The target is the coenzyme Q-binding protein COQ10 START domain-containing protein.

Target sequence: MLGRVVTVAALAVGGAMLSKKLKQNRGFGASSSIVETIEVNVPVRTAYNQFTQFEDFPQFMKSVKEIRQLDDKHLHWKANVAGEDKEWDAEITEQIPDNRIAWRSVTGVKNGGVVTFHKISDTVTRIALQMDYEPEGPLETLGDALGAVRMEARSNLANFKELLEKRGTETGGWRGKIDQH

Starting minibinder sequence: SDEYKAQVRKLYAYYQNRGPSLLKQGEKEIRETKDPEELAELRAMKASFLKNWKTAVELYREINQ

In silico complex, binder last:
């Protein structure tokens, strides 16, 4: 079975060190980690605020059908991954304004990740997305599952950049802080 | 098995549906990238994606024999 949860989760996260901690906490040895970075020509506040608008993700993530924000920390995802429709709940485990958002799945296949935001200048932000993906089954243990997930993650970041740079402003922003995890 | 064949059909459909646009975006990134290390990574990602797509097509043909 392909790692469909990881693909969807990849779009809400970043940071190599936090992802390493998530892998260690799951009781498995080191597993594959996907790290993708992009520079967006908007202020860090704009990039971060837009990323908190999880229900907007289908506008640029082609495989995501719907995200419902259940409360400040919990999201319900509907996505099509490699032809299969999937639904799951995720928990935001850390959220620091203009800095990072981290998450993990609450049920089912273990997965998690982090997105980090780095101010390059008053008008340029670097976004780093890191996610854990644990292949299941023969087709998923080949490099092709990781390759497809990397391509989708990079496509989603590119689409986010294009959307945000063309519009010039975010549609909203949640400035609350979550750091109990 | 029927489960294996179903997985192959879904993987094939994924690549046929998403492959063209993902490849087009990847090729645009390659054209626009100057940093040699980043360029090498992008080319490796494209090559891996194409290899996997080819594999999915070959598996699809095999289960339809």

All structures and binding outcomes described here are computed predictions, with no measurements behind them.

## Step 1: position 14

With leucine in place of Tyr14 on its first helix, the binder was predicted to bind much more weakly. The tyrosine had rested against target Ala82, Ala148 and Glu152 and hydrogen-bonded to that glutamate. Leucine is shorter and cannot make this bond, which may explain why no reliable pose emerged.

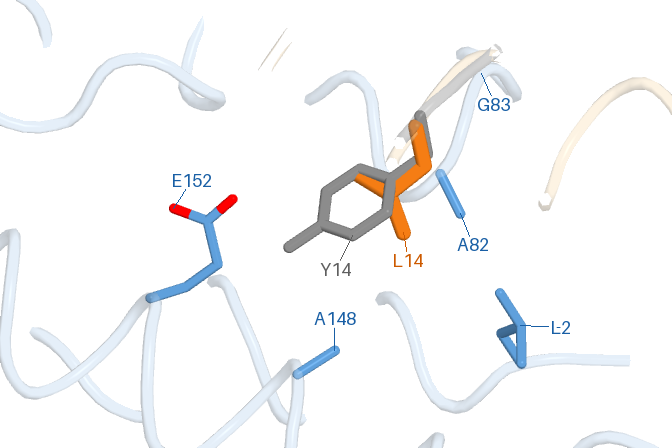
Leucine (orange) in place of Tyr14 (gray), overlaid on the earlier pose, with target Ala82, Ala148 and Glu152 (blue). The close-ups each come from a single predicted structure, whose polar contacts are dashed; a bond that most other predictions lack is treated as absent in the text.

## Step 2: position 18

Histidine in place of Arg18, also on helix 1, was predicted to destabilize the complex greatly. Arginine had contacted target Lys62 and formed a salt bridge with Glu152. The variant could not be placed with confidence, plausibly because the shorter, mostly neutral histidine could not sustain that pairing.

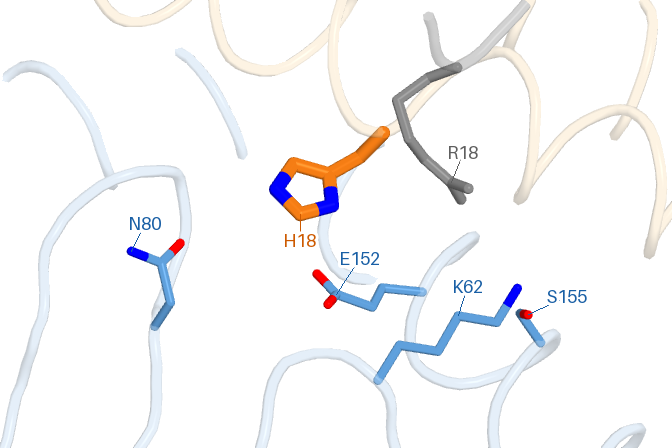
Histidine in place of Arg18, with target Lys62, Glu152 and Ser155.

## Step 3: positions 18 and 52

Histidine in place of Arg18, now with tyrosine in place of Asn52, left the design far less likely to bind, by the model. On helix 2, Asn52 had hydrogen-bonded to the backbone of target Asp144. The pose was again uncertain, and the histidine alone could account for the loss.

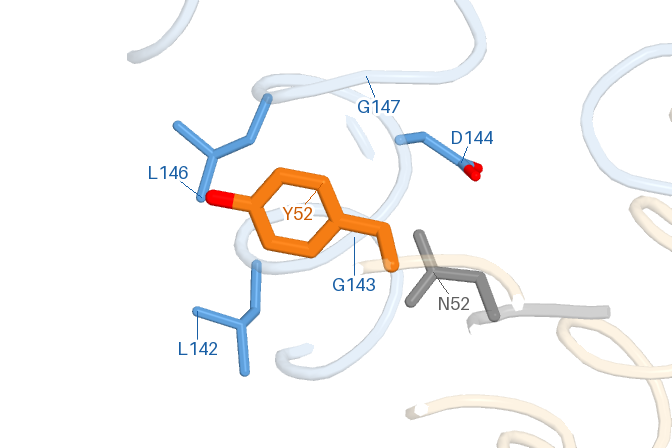
Tyrosine in place of Asn52, with target Leu142, Asp144 and Leu146.

## Step 4: positions 10 and 11

A variant with leucine in place of Lys10 and isoleucine in place of Leu11 was predicted to bind worse. On helix 1, Lys10 had formed a salt bridge with target Glu84, while Leu11 only grazed target Ala82. No dependable pose remained. The lost charge pair was a possible cause, though neither edit was tested alone.

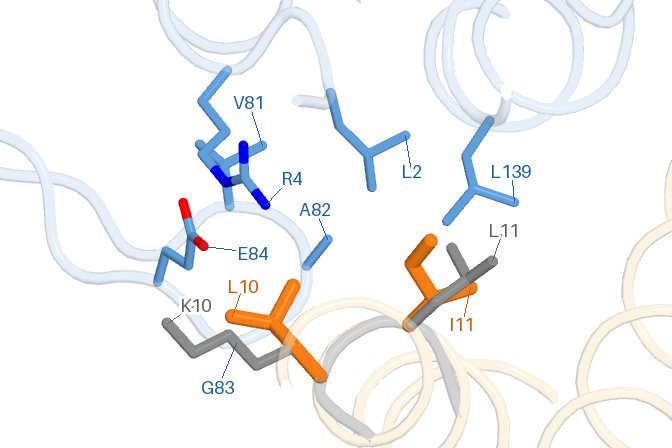
Leucine in place of Lys10 and isoleucine in place of Leu11, overlaid on the earlier pose, with target Ala82, Glu84 and Leu139.

## Step 5: positions 14 and 42

Histidine in place of Tyr14 and glutamine in place of Leu42 sharply weakened predicted binding. The model found no convincing arrangement. Leu42 on helix 2 had only brushed target Arg154, so the likelier cause was losing the tyrosine's contacts with target Ala82 and Glu152.

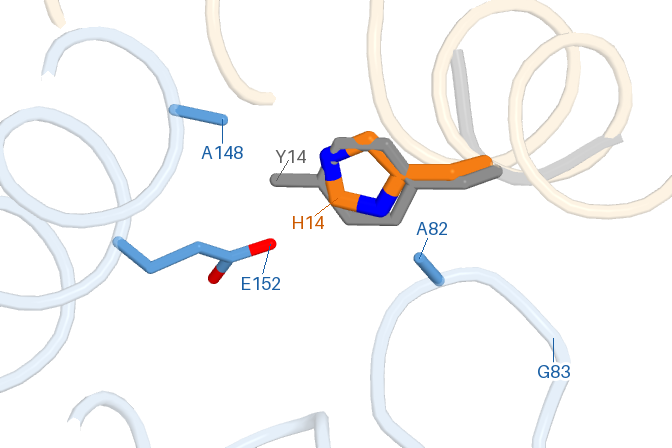
Histidine in place of Tyr14, overlaid on the earlier pose, with target Ala82, Ala148 and Glu152.

## Step 6: position 41

Aspartate in place of Glu41 on helix 2 was predicted to stabilize the complex, giving a new best design so far. Both acids formed a salt bridge with target Arg150, and elsewhere binder Val8 gained contact with target Leu139. The shorter side chain may have let the binder settle differently, but the contacts did not clearly explain the gain.

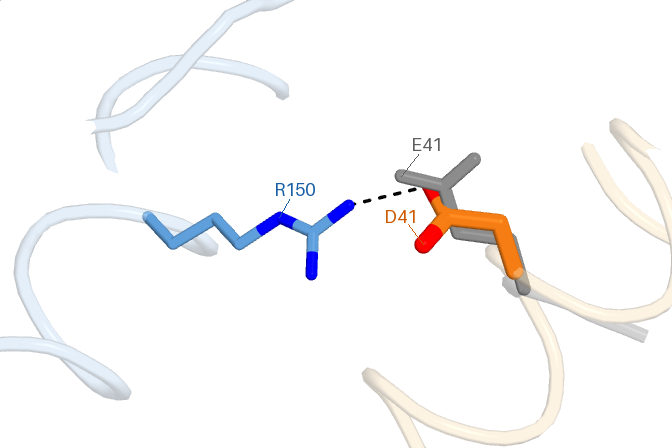
Aspartate in place of Glu41, with target Arg150.

## Step 7: position 18

Glutamate in place of Arg18 gave a variant predicted to bind far worse than the best design so far. The edit put a negative charge where arginine had paired with target Glu152. Attraction probably turned to repulsion, and the binder had no well-defined placement.

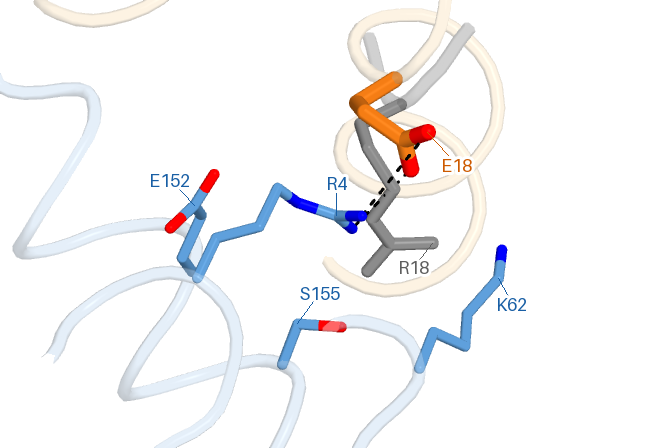
Glutamate in place of Arg18, with target Lys62, Glu152 and Ser155.

## Step 8: position 14

Phenylalanine in place of Tyr14 made binding much less likely, by the model. The edit kept the ring that had lain against target Ala82, Gly83 and Ala148, removing only the hydroxyl bonded to Glu152. The pose became unreliable even so, suggesting that the hydrogen bond mattered and aromatic packing alone was insufficient.

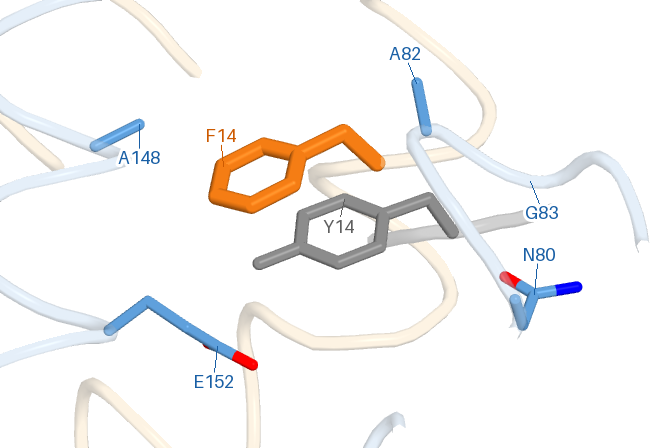
Phenylalanine in place of Tyr14, with target Ala82, Gly83, Ala148 and Glu152.

## Step 9: positions 22, 52 and 59

With lysine in place of Leu22, glutamate in place of Asn52 and tyrosine in place of Leu59, the design was predicted to bind more weakly. Leu22 on helix 1 had covered target Met151 and Glu152, but the binder now adopted a different pose, with Lys22 skimming target Gly27, Phe28 and Ala30.

On helix 2, position 52 traded target Gly143 and Asp144 for a salt bridge with Arg154. Position 59, formerly in light contact with target Leu139 and Leu142, now met Thr37 and hydrogen-bonded to Glu39 and Arg126. These new contacts apparently did not make up for the old interface.

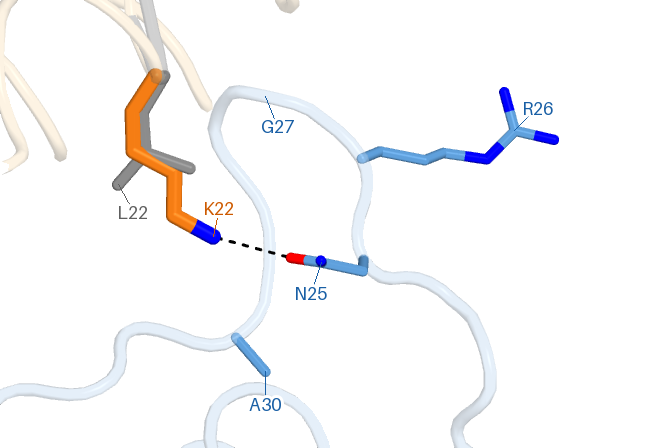
Lysine in place of Leu22, with the old binder overlaid on the new pose beside target Arg26, Gly27 and Ala30.

## Step 10: positions 10, 22 and 29

Leucine in place of Lys10, with asparagine in place of both Leu22 and Glu29, was predicted to destabilize the complex severely. Lys10 by then made only marginal contact. The other two helix 1 edits removed nonpolar packing against target Met151 and a salt bridge with target Arg154, and either could have contributed to the unresolved pose.

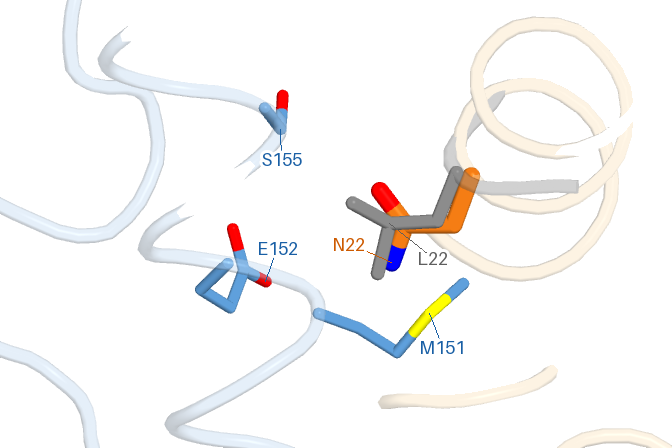
Asparagine in place of Leu22, overlaid on the earlier pose, with target Met151, Glu152 and Ser155.

## Step 11: positions 7, 25 and 26

Lysine in place of Gln7, leucine in place of Gln25 and threonine in place of Gly26 yielded a design predicted to bind more tightly. All three helix 1 edits were carried forward.

Lys7 lay against target Leu139, as glutamine had. Leu25 gave up hydrogen bonds to target Ser155 and Asn159 and nestled against Ser155 and Ala158, while Thr26 reached target Met151 from a position that had lacked steady contact. Broader nonpolar coverage of this target helix may have helped, but no single edit could be credited.

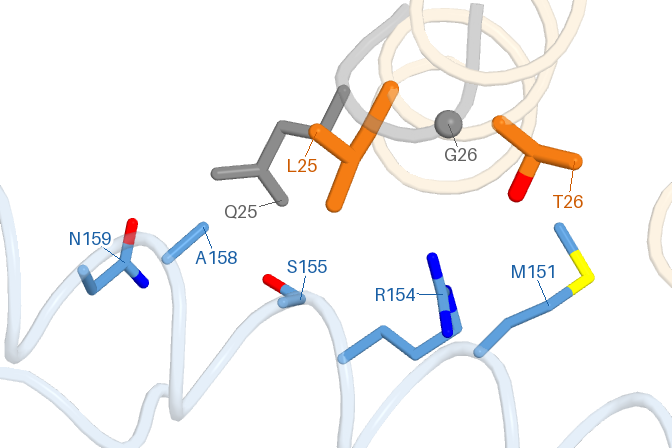
Leucine in place of Gln25 and threonine in place of Gly26, with target Met151, Ser155, Ala158 and Asn159.

## Step 12: position 48

Phenylalanine in place of Ser48 on helix 2 left predicted binding about the same and was not kept. Serine had lightly touched target Gly143 and Gly147, whereas the ring pressed against target Phe28, Leu146 and Gly147. Why the extra packing brought no benefit was unclear.

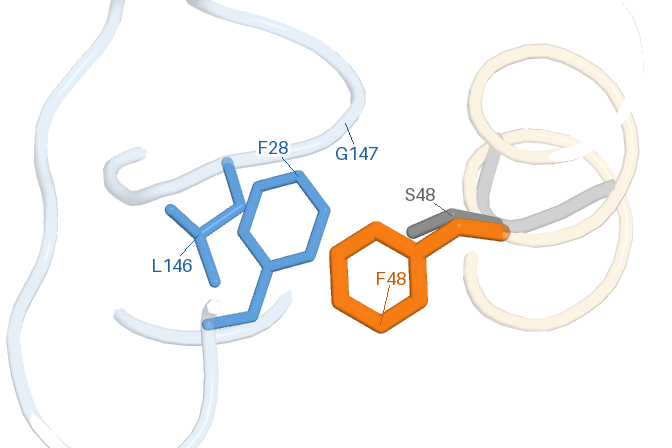
Phenylalanine in place of Ser48, with the old binder overlaid on the new pose beside target Phe28, Leu146 and Gly147.

## Step 13: positions 8, 18 and 45

The binder was predicted to bind far worse with alanine in place of Val8, leucine in place of Arg18 and lysine in place of Met45. The edits shortened a side chain touching target Leu139, removed the salt bridge to target Glu152, and put a positive charge on helix 2 where methionine had met target Arg150, Met151 and Arg154. No credible pose was found. Losing Arg18 may have sufficed, with repulsion at position 45 possibly adding to it.

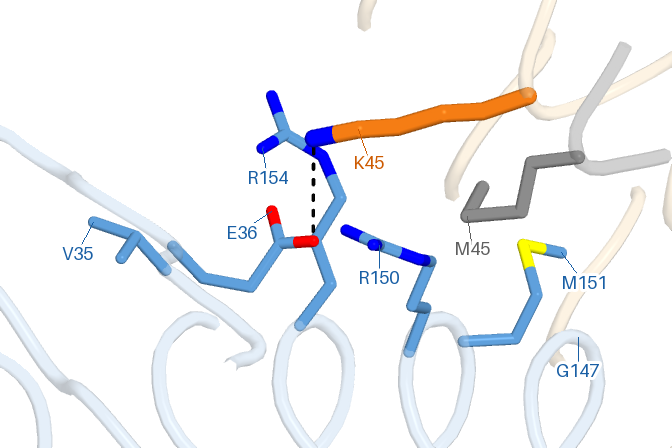
Lysine in place of Met45, with target Arg150, Met151 and Arg154.

## Step 14: positions 22 and 49

Proline in place of Leu22 and histidine in place of Phe49 made the design much less likely to bind, by the model. The original residues, one on each helix, had both contacted target Met151, and Phe49 also covered target Gly147 and Ala148. Proline tends to break helices and histidine is more polar than phenylalanine, so either might explain the lack of a settled pose.

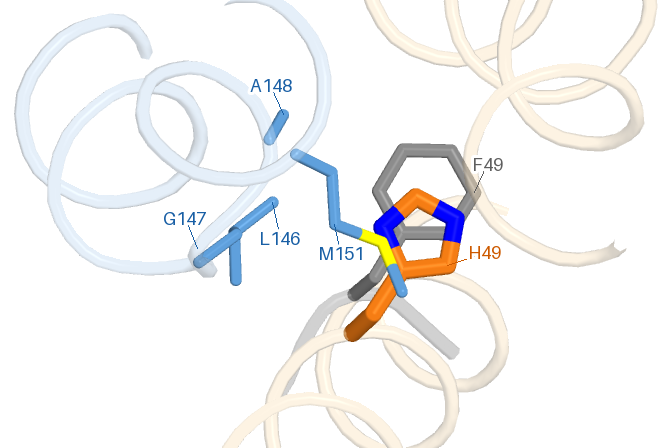
Histidine in place of Phe49, with target Gly147, Ala148 and Met151.

## Step 15: position 25

With glutamate in place of Leu25, the design was predicted to bind about equally well, and leucine was retained. A hydrogen bond to target Ser155 replaced packing against Ser155 and Ala158, suggesting that polar and nonpolar contacts served comparably here.

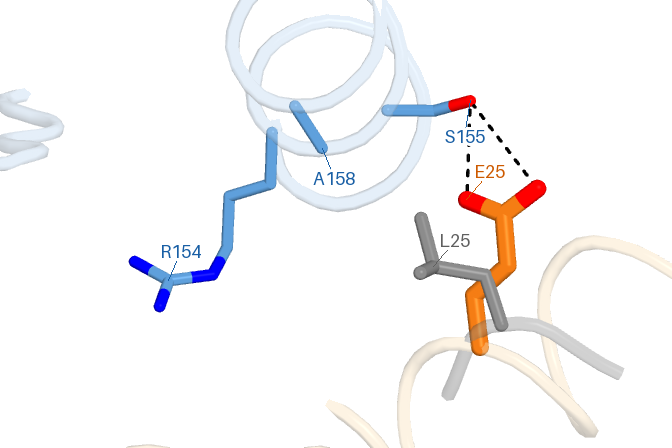
Glutamate in place of Leu25, with target Arg154, Ser155 and Ala158.

## Step 16: positions 14 and 22

Glutamine in place of Tyr14 and phenylalanine in place of Leu22 were together predicted to weaken binding greatly. The binder could not be positioned reliably. Glutamine probably failed to reproduce the tyrosine's bond to target Glu152, and any crowding of target Met151 by the new ring could not be judged separately.

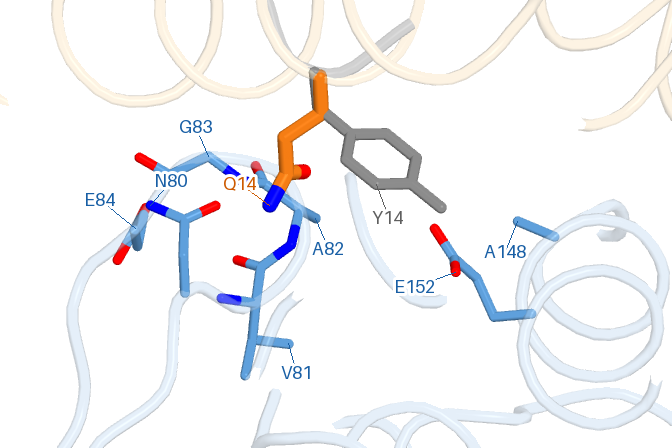
Glutamine in place of Tyr14, overlaid on the earlier pose, with target Ala82, Ala148 and Glu152.

## Step 17: positions 33 and 52

Alanine in place of Thr33 and glycine in place of Asn52 were predicted to stabilize the complex, and both joined the best design so far. Position 33, in the binder's loop, made no lasting target contact before or after. Gly52 lost the hydrogen bond to target Asp144 and only grazed Leu142, but binder Ser48 gained a bond to the backbone of target Gly147. Removing the side chain may have let helix 2 fit better, though a contribution from the loop edit was not excluded.

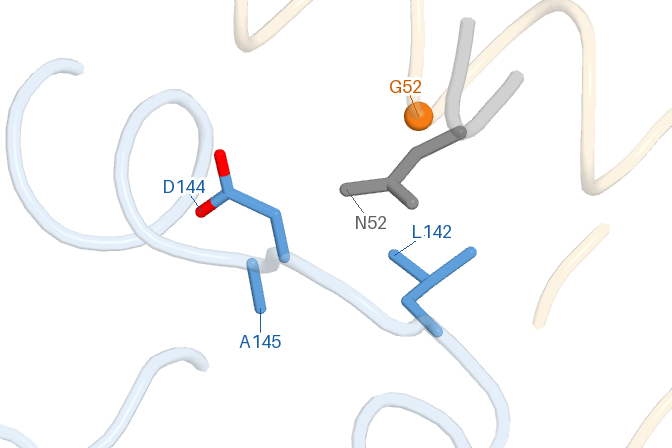
Glycine in place of Asn52, with target Leu142, Asp144 and Ala145.

## Step 18: positions 7 and 22

A variant with glutamate in place of Lys7 and tyrosine in place of Leu22 was predicted to bind much more weakly. Lys7 had by now formed a salt bridge with target Glu140, which glutamate would be expected to repel. Tyrosine may also have been too bulky beside target Met151 and Glu152. No trustworthy pose resulted, and the two effects were not separated.

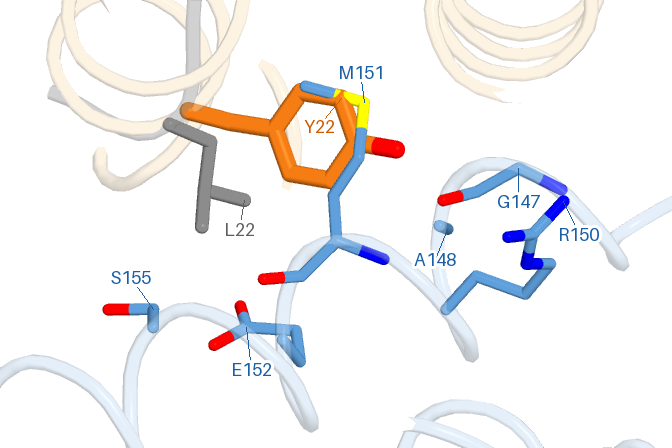
Tyrosine in place of Leu22, overlaid on the earlier pose, with target Met151, Glu152 and Ser155.

## Final design and the target's preferences

The design from step 17 was the best overall and was predicted to bind far better than the start, with a confidently modelled interface. Its new residues were Lys7, Leu25, Thr26, Ala33, Asp41 and Gly52.

Final sequence: SDEYKAKVRKLYAYYQNRGPSLLKLTEKEIREAKDPEELADLRAMKASFLKGWKTAVELYREINQ

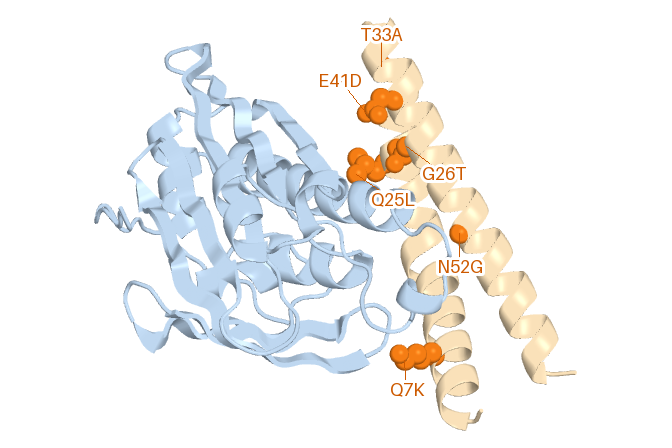
The final complex, with the target in pale blue, the binder in pale orange and side chains that differ from the start as orange spheres.

The predictions most clearly favored binder Tyr14 and Arg18, which engaged target Glu152 through a hydrogen bond and a salt bridge. They also favored nonpolar binder residues Leu22, Met45 and Phe49 around target Met151, although that evidence came only from combined edits. Complementary charges bordered this core: binder Glu29, Asp41 and Lys7 paired with target Arg154, Arg150 and Glu140, respectively, and aspartate was preferred to glutamate at position 41.

Binder position 25 accepted leucine or glutamate, position 48 tolerated phenylalanine before Gly52 was introduced, and Gly52 was favored alongside Ala33. The predictions argued against replacing Tyr14, even with phenylalanine, or Arg18. Less directly, they argued against removing or reversing the bordering charges, and against polar, oversized or helix-breaking replacements in the nonpolar cluster around target Met151.